Researcher: The starting design is an 86-residue minibinder with this sequence: MKNPVARYKGKRGGEDLYFLVRRHLEDDTYTVTIQRKEGDEYEELERVDFDTFEDAKIYLHDNSDMDRTELIAIFSLLLKFRRRRR

Its target is a DNA methylase adenine-specific domain-containing protein from Jiaodavirus, possibly a single domain of it: MKLDNHRESEQISRERQLETDEIFTNKYCCNLMISMLKEEDFYPGKTFLEPSAGDGNLVEAVLRQKLKYCTPTEAIKDIFAIEYMKDNYDFLCNRVLNIIGDTPEHRNIVMNNFAYANTIDQTDTSEGRKYPEWMPDYVKPMNESGNLDFFFE

The two are predicted to dock like this:
């Protein structure tokens, strides 16, 4: 179903992708990322982390692939997401619950697995941002416990 | 203009190395750099430029111990930052 003018999109040729990069890059990049995975990457127990989920395009793509091999509960238990903007976070959570069914169990899993948080600066508790135990140590200086950091240069 | 960089401490052939991916926001290209710490020095072993994140991802997958889902997470983060329009 096409959303109102906010979410409208059509099949886009590669030529048009080169001309309008924001919308095309997100969708094209999601499709490419999914194509780089194998069937077994979507089996129950295979976890996914989306550290910058936005409104959930990649999360939905991963979820729909997992649903081919998982019950809804199994699928959402494996998916983790982080989003900085509250509006996007709320949209992401509702988007996922609409797909898997909005039950108390599913809502609890989403509340535990999706974080309204700042991936880059995990000391940021403004506006109710919280950091579950599963949060990766992505953007801290390298130390013995971390193997990935992120910076601007 | 500052560009986002992901730095991964990983392995290639059992050797501890540093894998850096820079996304150049102005033209949406990527530079992968592999470094070795040897004593007090850092030696640049490789520096390769790519026109797409897909090719950069393939190179990193082939030259490090990163698995496919780690690479997706790293590139999802790098792709968060929009290049300049037009």
């Amino acid at each position: 179903m096409k959303l109102d003018n906010h979410r409208e999109s059509e099949q886009i040729s590669r030529e048009r992708q080169l001309e309008t990069d924001e919308i095309f890059t997100n969708k094209y990049c999601c499709n490419l990322m999914i194509s780089m995975l194998k069937e077994e990457d979507f089996y129950p127990g295979k976890t996914f982390l989306e550290p910058s989920a936005g409104d959930g395009n990649l999360v939905e793509a991963v979820l729909r692939q997992k649903l081919k091999y998982c019950t809804p509960t199994e699928a959402i238990k494996d998916i983790f997401a982080i989003e900085y903007m509250k509006d996007n976070y709320d949209f992401l959570c509702n988007r996922v619950l609409n797909i898997i069914g909005d039950t108390p169990e599913h809502r609890n899993i989403v509340m535990n697995n999706f974080a309204y948080a700042n991936t880059i600066d995990q000391t940021d508790t403004s506006e109710g941002r919280k950091y579950p135990e599963w949060m990766p140590d992505y953007v801290k200086p390298m130390n013995e416990s971390g193997n990935l950091d992120f910076f601007f240069e | 203009m500052k560009n986002p960089v992901a730095r991964y401490k990983g392995k290639r052939g059992g050797e501890d190395l540093y894998f850096l991916v820079r996304r150049h926001l102005e033209d949406d290209t990527y530079t992968v750099t592999i470094q070795r710490k040897e004593g007090d020095e850092y030696e640049e072993l490789e520096r390769v430029d790519f026109d797409t994140f897909e090719d950069a991802k393939i190179y990193l997958h082939d030259n490090s111990d990163m698995d496919r889902t780690e690479l997706i997470a790293i590139f999802s983060l790098l792709l968060k930052f929009r290049r300049r329009r037009r």

How does the binder sit?

Modeller: Its first strand pairs through backbone hydrogen bonds with the target's N147 to E153 stretch. Its two helices cover the target's M33 and M36, and the second also reaches E50, P51 and F150. These structures and all the outcomes are computed, so real binding may differ.

Researcher: The first candidate has R to M at position 68 and K to M at position 80. R68 pairs with the target's D41 but sits near its like-charged K38, and K80 touches its S52. What is the net effect on binding?

Modeller: Essentially none is predicted, so the starting design stays. The pose shifts, with M68 against the target's M33, M36 and L37, and M80 against its S52, T119 and I120. The added packing may just offset the lost salt bridges to its D41 and E22.

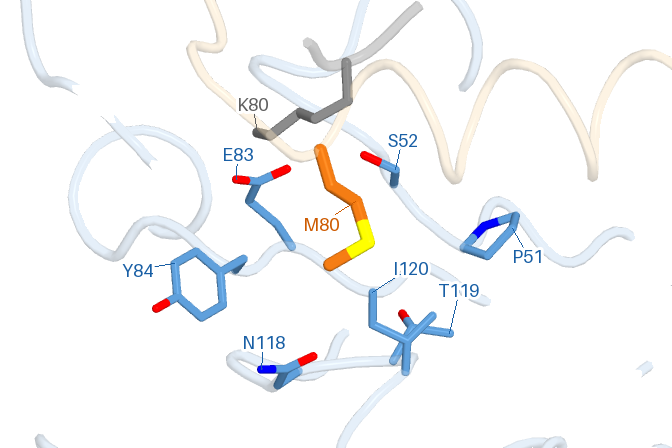
K to M at position 80, with the old side chain gray, the new one orange and target residues, including S52, T119 and I120, blue. The close-ups each come from a single predicted structure, whose polar contacts are dashed; the description keeps to bonds found in a majority of the models.

Researcher: Take R to W at position 7 with R to K at position 85. R7 makes a salt bridge and a backbone bond to the target's D149 and touches its F151, while R85 grazes its D21 and E22. Is binding more or less avid?

Modeller: Less avid, the prediction suggests. No reliable pose emerges, so neither mutation can be singled out.

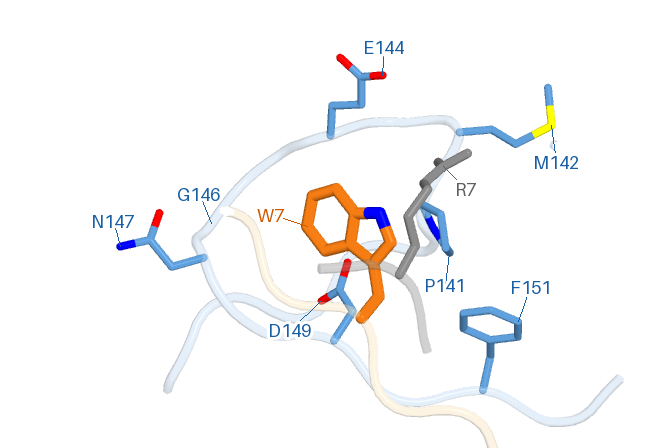
R to W at position 7, near the target's M142, D149 and F151.

Researcher: Is T to I at position 69 a downgrade? The threonine only brushes the target's L37 and T47.

Modeller: Yes, a predicted downgrade. The binder's placement becomes uncertain, leaving no dependable contacts to explain why.

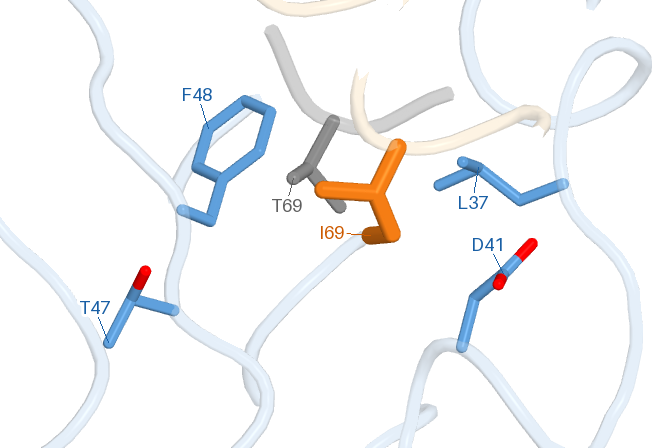
T to I at position 69, near the target's L37, D41, T47 and F48.

Researcher: L77 rests on the target's F150. What is the net effect of L to I at position 77?

Modeller: Hardly any is computed, and the leucine stays. Isoleucine still meets the target's F150, and a shifted pose trades some contacts for others. Either greasy shape seems acceptable.

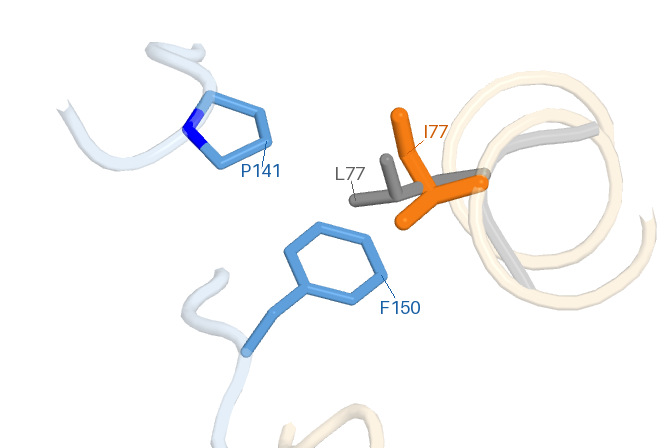
L to I at position 77, with the old binder laid onto the new pose, by the target's P141 and F150.

Researcher: Y8 lies against the target's N147. After Y to F at position 8, is binding more or less avid?

Modeller: More avid in the model, making this the best design so far. The pose shifts, F8 settles on the target's L148, and the binder's L77 reaches the target's P51. Without its hydroxyl, the ring probably suits a nonpolar neighbor better.

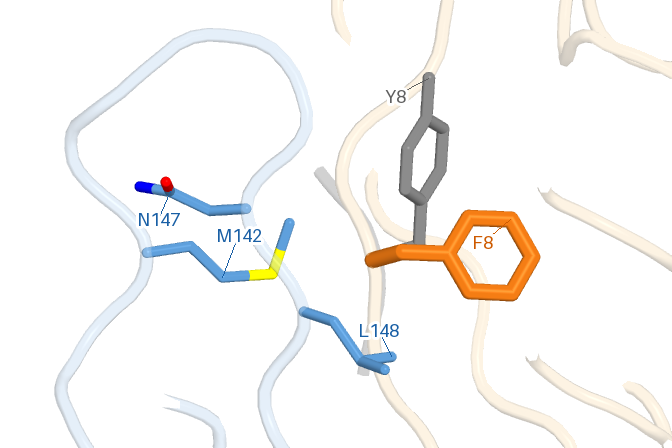
Y to F at position 8, beside the target's M142, N147 and L148.

Researcher: F81 presses on the target's F150 and F152. Is F to A at position 81 a step down?

Modeller: No, a predicted upgrade, and it is carried forward. Alanine still touches both rings, and the binder's T69 now meets the target's F48. A smaller residue may let the binder seat more comfortably.

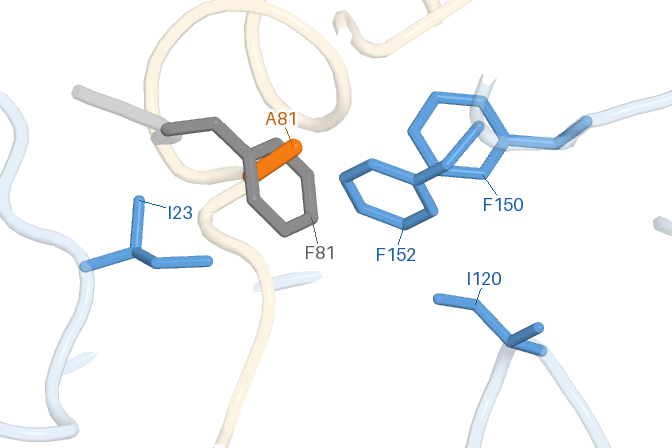
F to A at position 81, among the target's I23, I120, F150 and F152.

Researcher: K80 now forms a salt bridge with the target's E50 and hydrogen bonds to the backbone of its S52. What does K to I at position 80 do overall?

Modeller: A large loss is predicted. Isoleucine touches the target's S52 but makes neither polar bond, which probably explains it. Methionine was tolerated earlier, but with a second mutation and in a design where the lysine lacked those bonds.

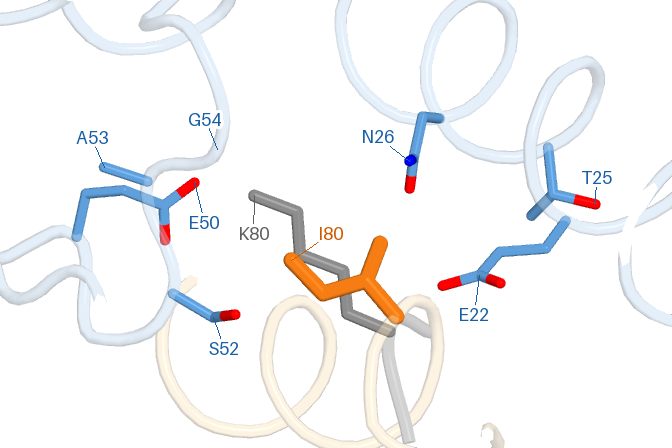
K to I at position 80, near the target's T25, E50 and S52.

Researcher: Consider R to Q at position 22 with F to M at position 75. R22 pairs with the target's E153, and F75 skims its M33. More avid or less?

Modeller: Less, by the prediction. Q22 hardly reaches the target's E153, and M75 has no lasting contact. The missing salt bridge is a plausible cause, though the two mutations cannot be separated.

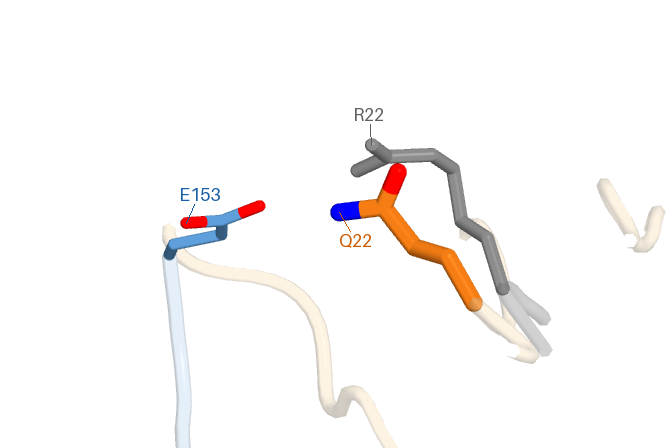
R to Q at position 22, beside the target's E153.

Researcher: P4 nestles against the target's F150 and F152. Would P to D at position 4 be a downgrade?

Modeller: Yes, a severe one in the model. Aspartate only grazes the target's F151 and F152, and the pose moves. A charged group is probably a poor substitute for proline's nonpolar ring against aromatic faces.

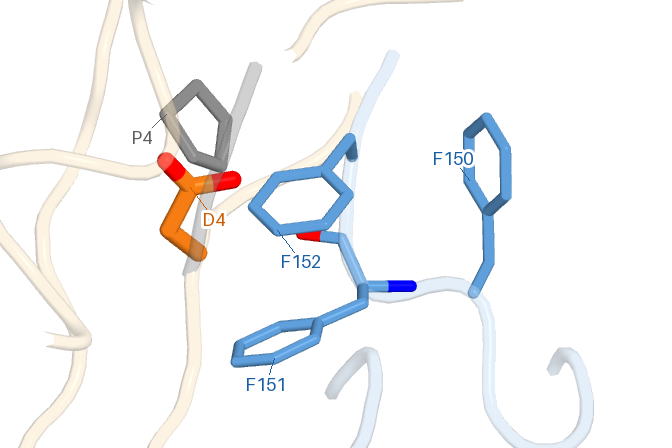
P to D at position 4, by the target's F150, F151 and F152.

Researcher: This candidate has K to E at position 2, R to A at position 7 and R to L at position 82. K2 touches the target's F152 and E153, R7 its M142 and the D149 backbone, and R82 its I23. What is the net effect?

Modeller: A large computed loss. E2 and L82 hold no steady contact, and A7 moves to the target's P141. The binder's N3 and P4 also lose their hold, so the paired strand appears to slip, with no single mutation clearly responsible.

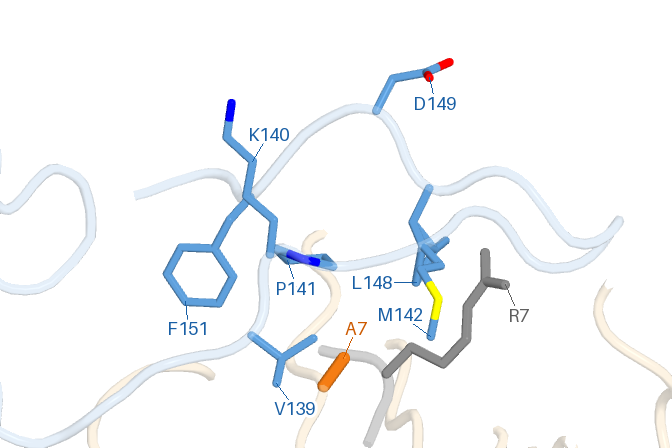
R to A at position 7, near the target's P141, M142 and D149.

Researcher: A6 lightly touches the target's L148, D149 and F150. Does A to Y at position 6 make binding more or less avid?

Modeller: Less avid, as modelled. Tyrosine packs against the target's Y138, L148 and F150, but the pose changes. Making room for the ring may cost more than those contacts return.

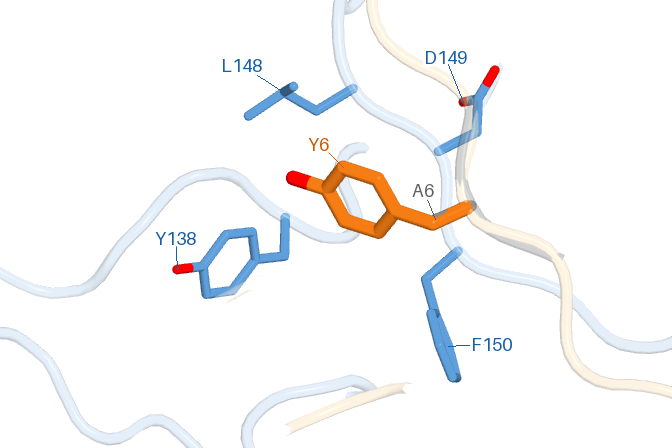
A to Y at position 6, among the target's Y138, L148 and F150.

Researcher: Is R to E at position 7 a downgrade? The arginine still leans on the target's M142 and bonds to its D149 backbone.

Modeller: Yes, a steep predicted one. Glutamate keeps both contacts but puts a negative charge beside the target's D149, and the binder's K9 loses its backbone bond to the target's N147. Repulsion probably loosens the strand pairing.

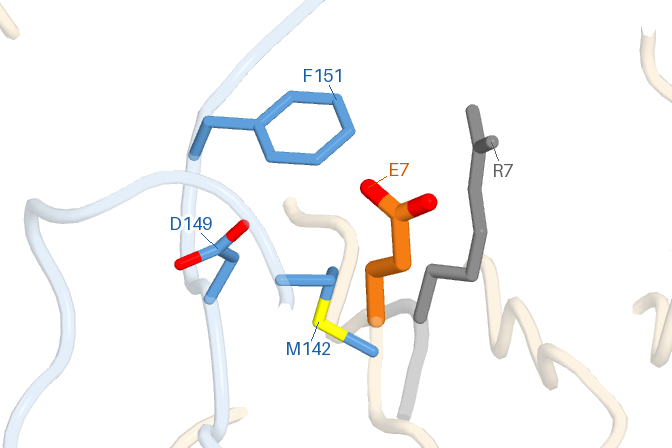
R to E at position 7, by the target's M142, D149 and F151.

Researcher: Take E to M at position 54 with Y to F at position 59. E54 lies on the target's L32, and Y59 has no regular partner. What is the net result?

Modeller: A predicted gain, giving a new best design so far. M54 covers the target's L32 and M36, and the binder's I58 and H61 join it on M36. Methionine plausibly suits this greasy helix better than an acid, though F59, still away from the target, could contribute indirectly.

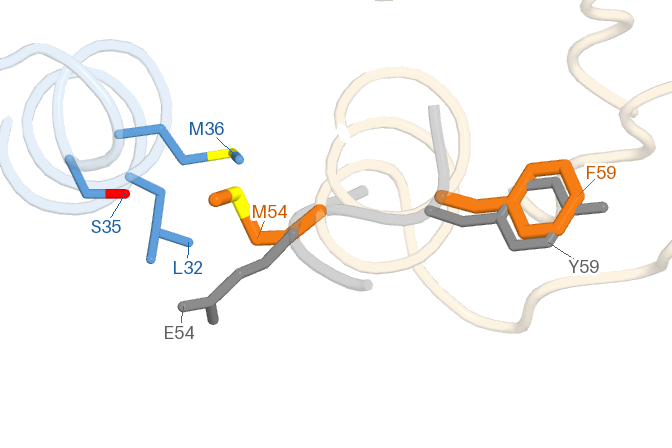
E to M at position 54 and Y to F at position 59, with the target's L32, S35 and M36.

Researcher: Now K to H at position 37, F to Y at position 75 and L to A at position 79. The binder's K37 has no steady partner, while F75 and L79 both touch the target's M33. How does avidity change?

Modeller: It is expected to fall sharply. H37 stays out of contact and Y75 keeps the target's M33, but A79 loses it, as does the binder's F53. Thinner cover over that methionine may be the cause, though no mutation is isolated.

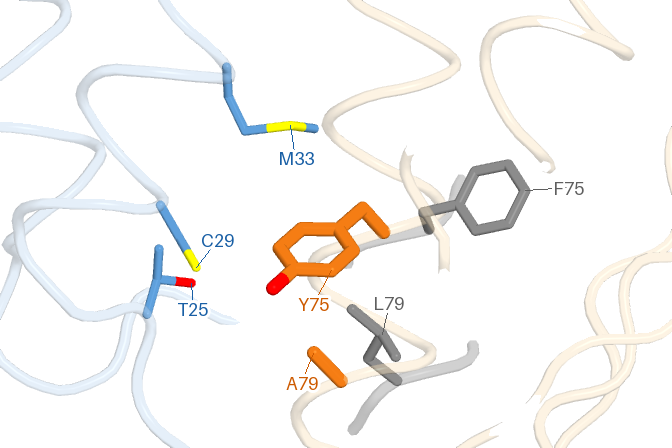
F to Y at position 75 and L to A at position 79, near the target's T25, C29 and M33.

Researcher: In the current design, R7 bonds to the target's D149 backbone. Is R to E at position 7 a downgrade here?

Modeller: Yes, again a large one by prediction. Glutamate keeps that bond and touches the target's M142, but once more sits near its acidic D149, which supports the repulsion explanation.

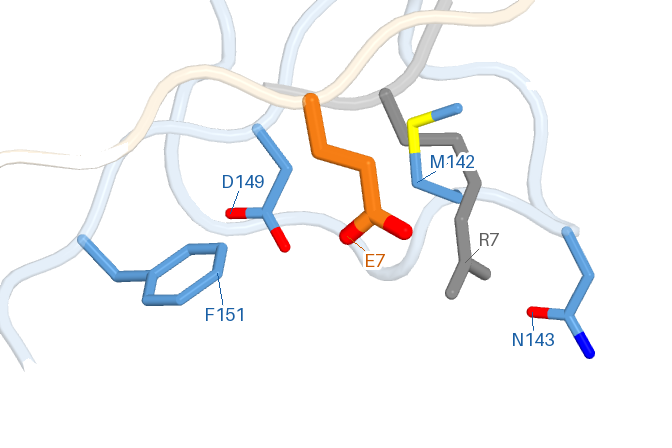
R to E at position 7, near the target's M142, N143, D149 and F151.

Researcher: R84 makes only glancing contact with the target's Y84. What is the net effect of R to F at position 84?

Modeller: A computed gain, and it is kept. The ring tucks against the target's S52, T119, I120 and F152, probably anchoring the binder's tail on a partly nonpolar patch the arginine left unused.

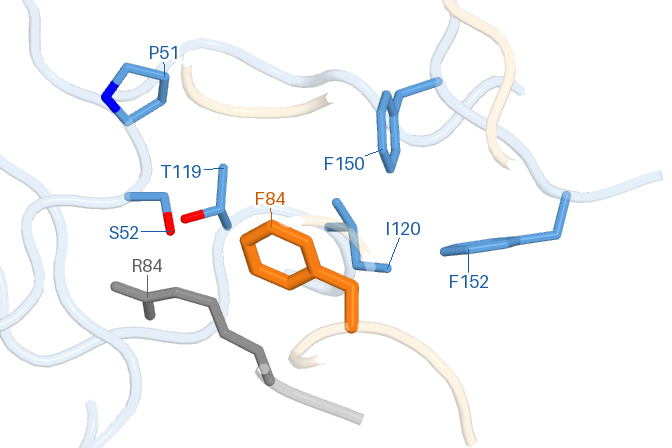
R to F at position 84, with the old binder laid onto the new pose, among the target's S52, T119, I120 and F152.

Researcher: Consider R to Y at position 23, T to S at position 69 and F to E at position 75. R23 pairs with the target's D21, T69 touches its F48, and F75 its M33. More or less avid?

Modeller: Much less, the model suggests. The pose shifts and none of the new residues keeps a steady contact. Losing a salt bridge and nonpolar packing together could explain it, but their shares are unknown.

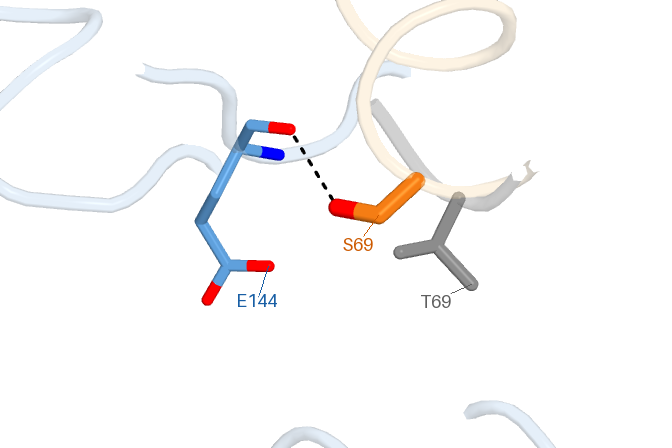
T to S at position 69, with the old binder laid onto the new pose and the target's E144 drawn.

Researcher: This candidate has K to W at position 57, I to F at position 58 and A to S at position 81. K57 bonds to the target's M33 backbone, I58 touches its M36, and A81 touches its F152 and bonds to its D21. Is it a downgrade?

Modeller: No, a predicted upgrade, and all three are carried forward. W57 and F58 both lie on the target's M36, while S81 meets its F150 and F152. Aromatic rings often pack well on methionine, which may explain the gain, but the credit belongs to the set.

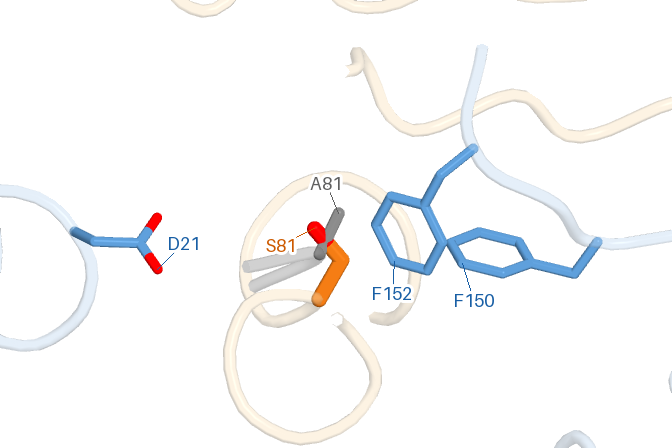
A to S at position 81, by the target's D21, F150 and F152.

Researcher: What is the net effect of N to L at position 3, K to L at position 9 and F to L at position 75? N3 bonds to the target's E153 backbone, K9 touches its M142 and bonds to its N147 backbone, and F75 brushes its M33.

Modeller: A large loss is predicted. L3 and L75 keep the old contacts, but L9 only grazes the target's N147, without the backbone bond. That end of the strand may be fraying, although the other mutations could matter too.

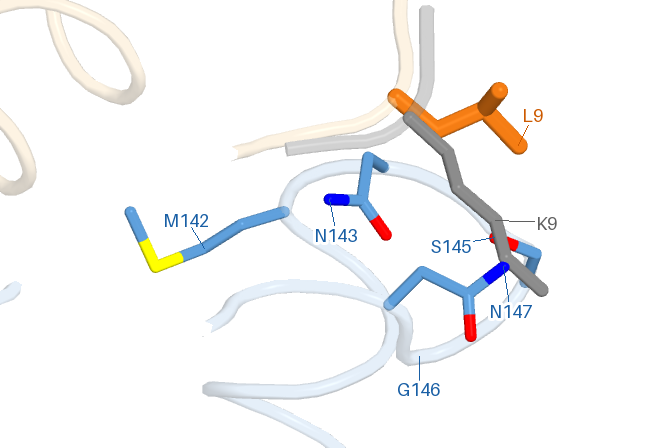
K to L at position 9, near the target's M142, G146 and N147.

Researcher: Which design is best overall, and what does this target want?

Modeller: The best carries F8, M54, W57, F58, F59, S81 and F84, and is predicted to bind far better than the start, with a confidently modelled interface: MKNPVARFKGKRGGEDLYFLVRRHLEDDTYTVTIQRKEGDEYEELERVDFDTFMDAWFFLHDNSDMDRTELIAIFSLLLKSRRFRR

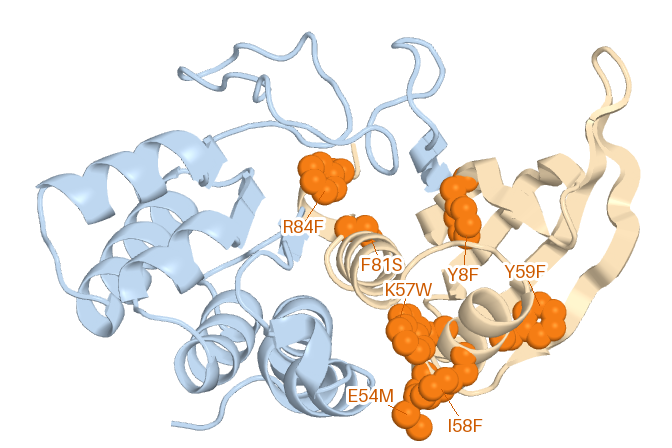
The whole final complex, with the target pale blue, the binder pale orange and side chains that differ from the start as orange spheres.

Modeller: The predictions favor a binder strand paired with the target's N147 to E153 through positions 3, 5, 7 and 9, with proline at 4, a small residue at 6, arginine at 7 and phenylalanine at 8. They favor nonpolar or aromatic side chains at binder positions 53, 54, 57, 58 and 72 over the target's M33 and M36, and an aliphatic one at 77 against its F150. Near the tail, they favor a small residue at 81 and phenylalanine at 84, against the target's I120 and F152.

They also favor keeping the binder's K80 opposite the target's E50, its T69 by the target's F48 and, less certainly, its R22 opposite the target's E153. They disfavor acids at binder positions 4 and 7, a bulky ring at 6, and isoleucine at 69 or 80.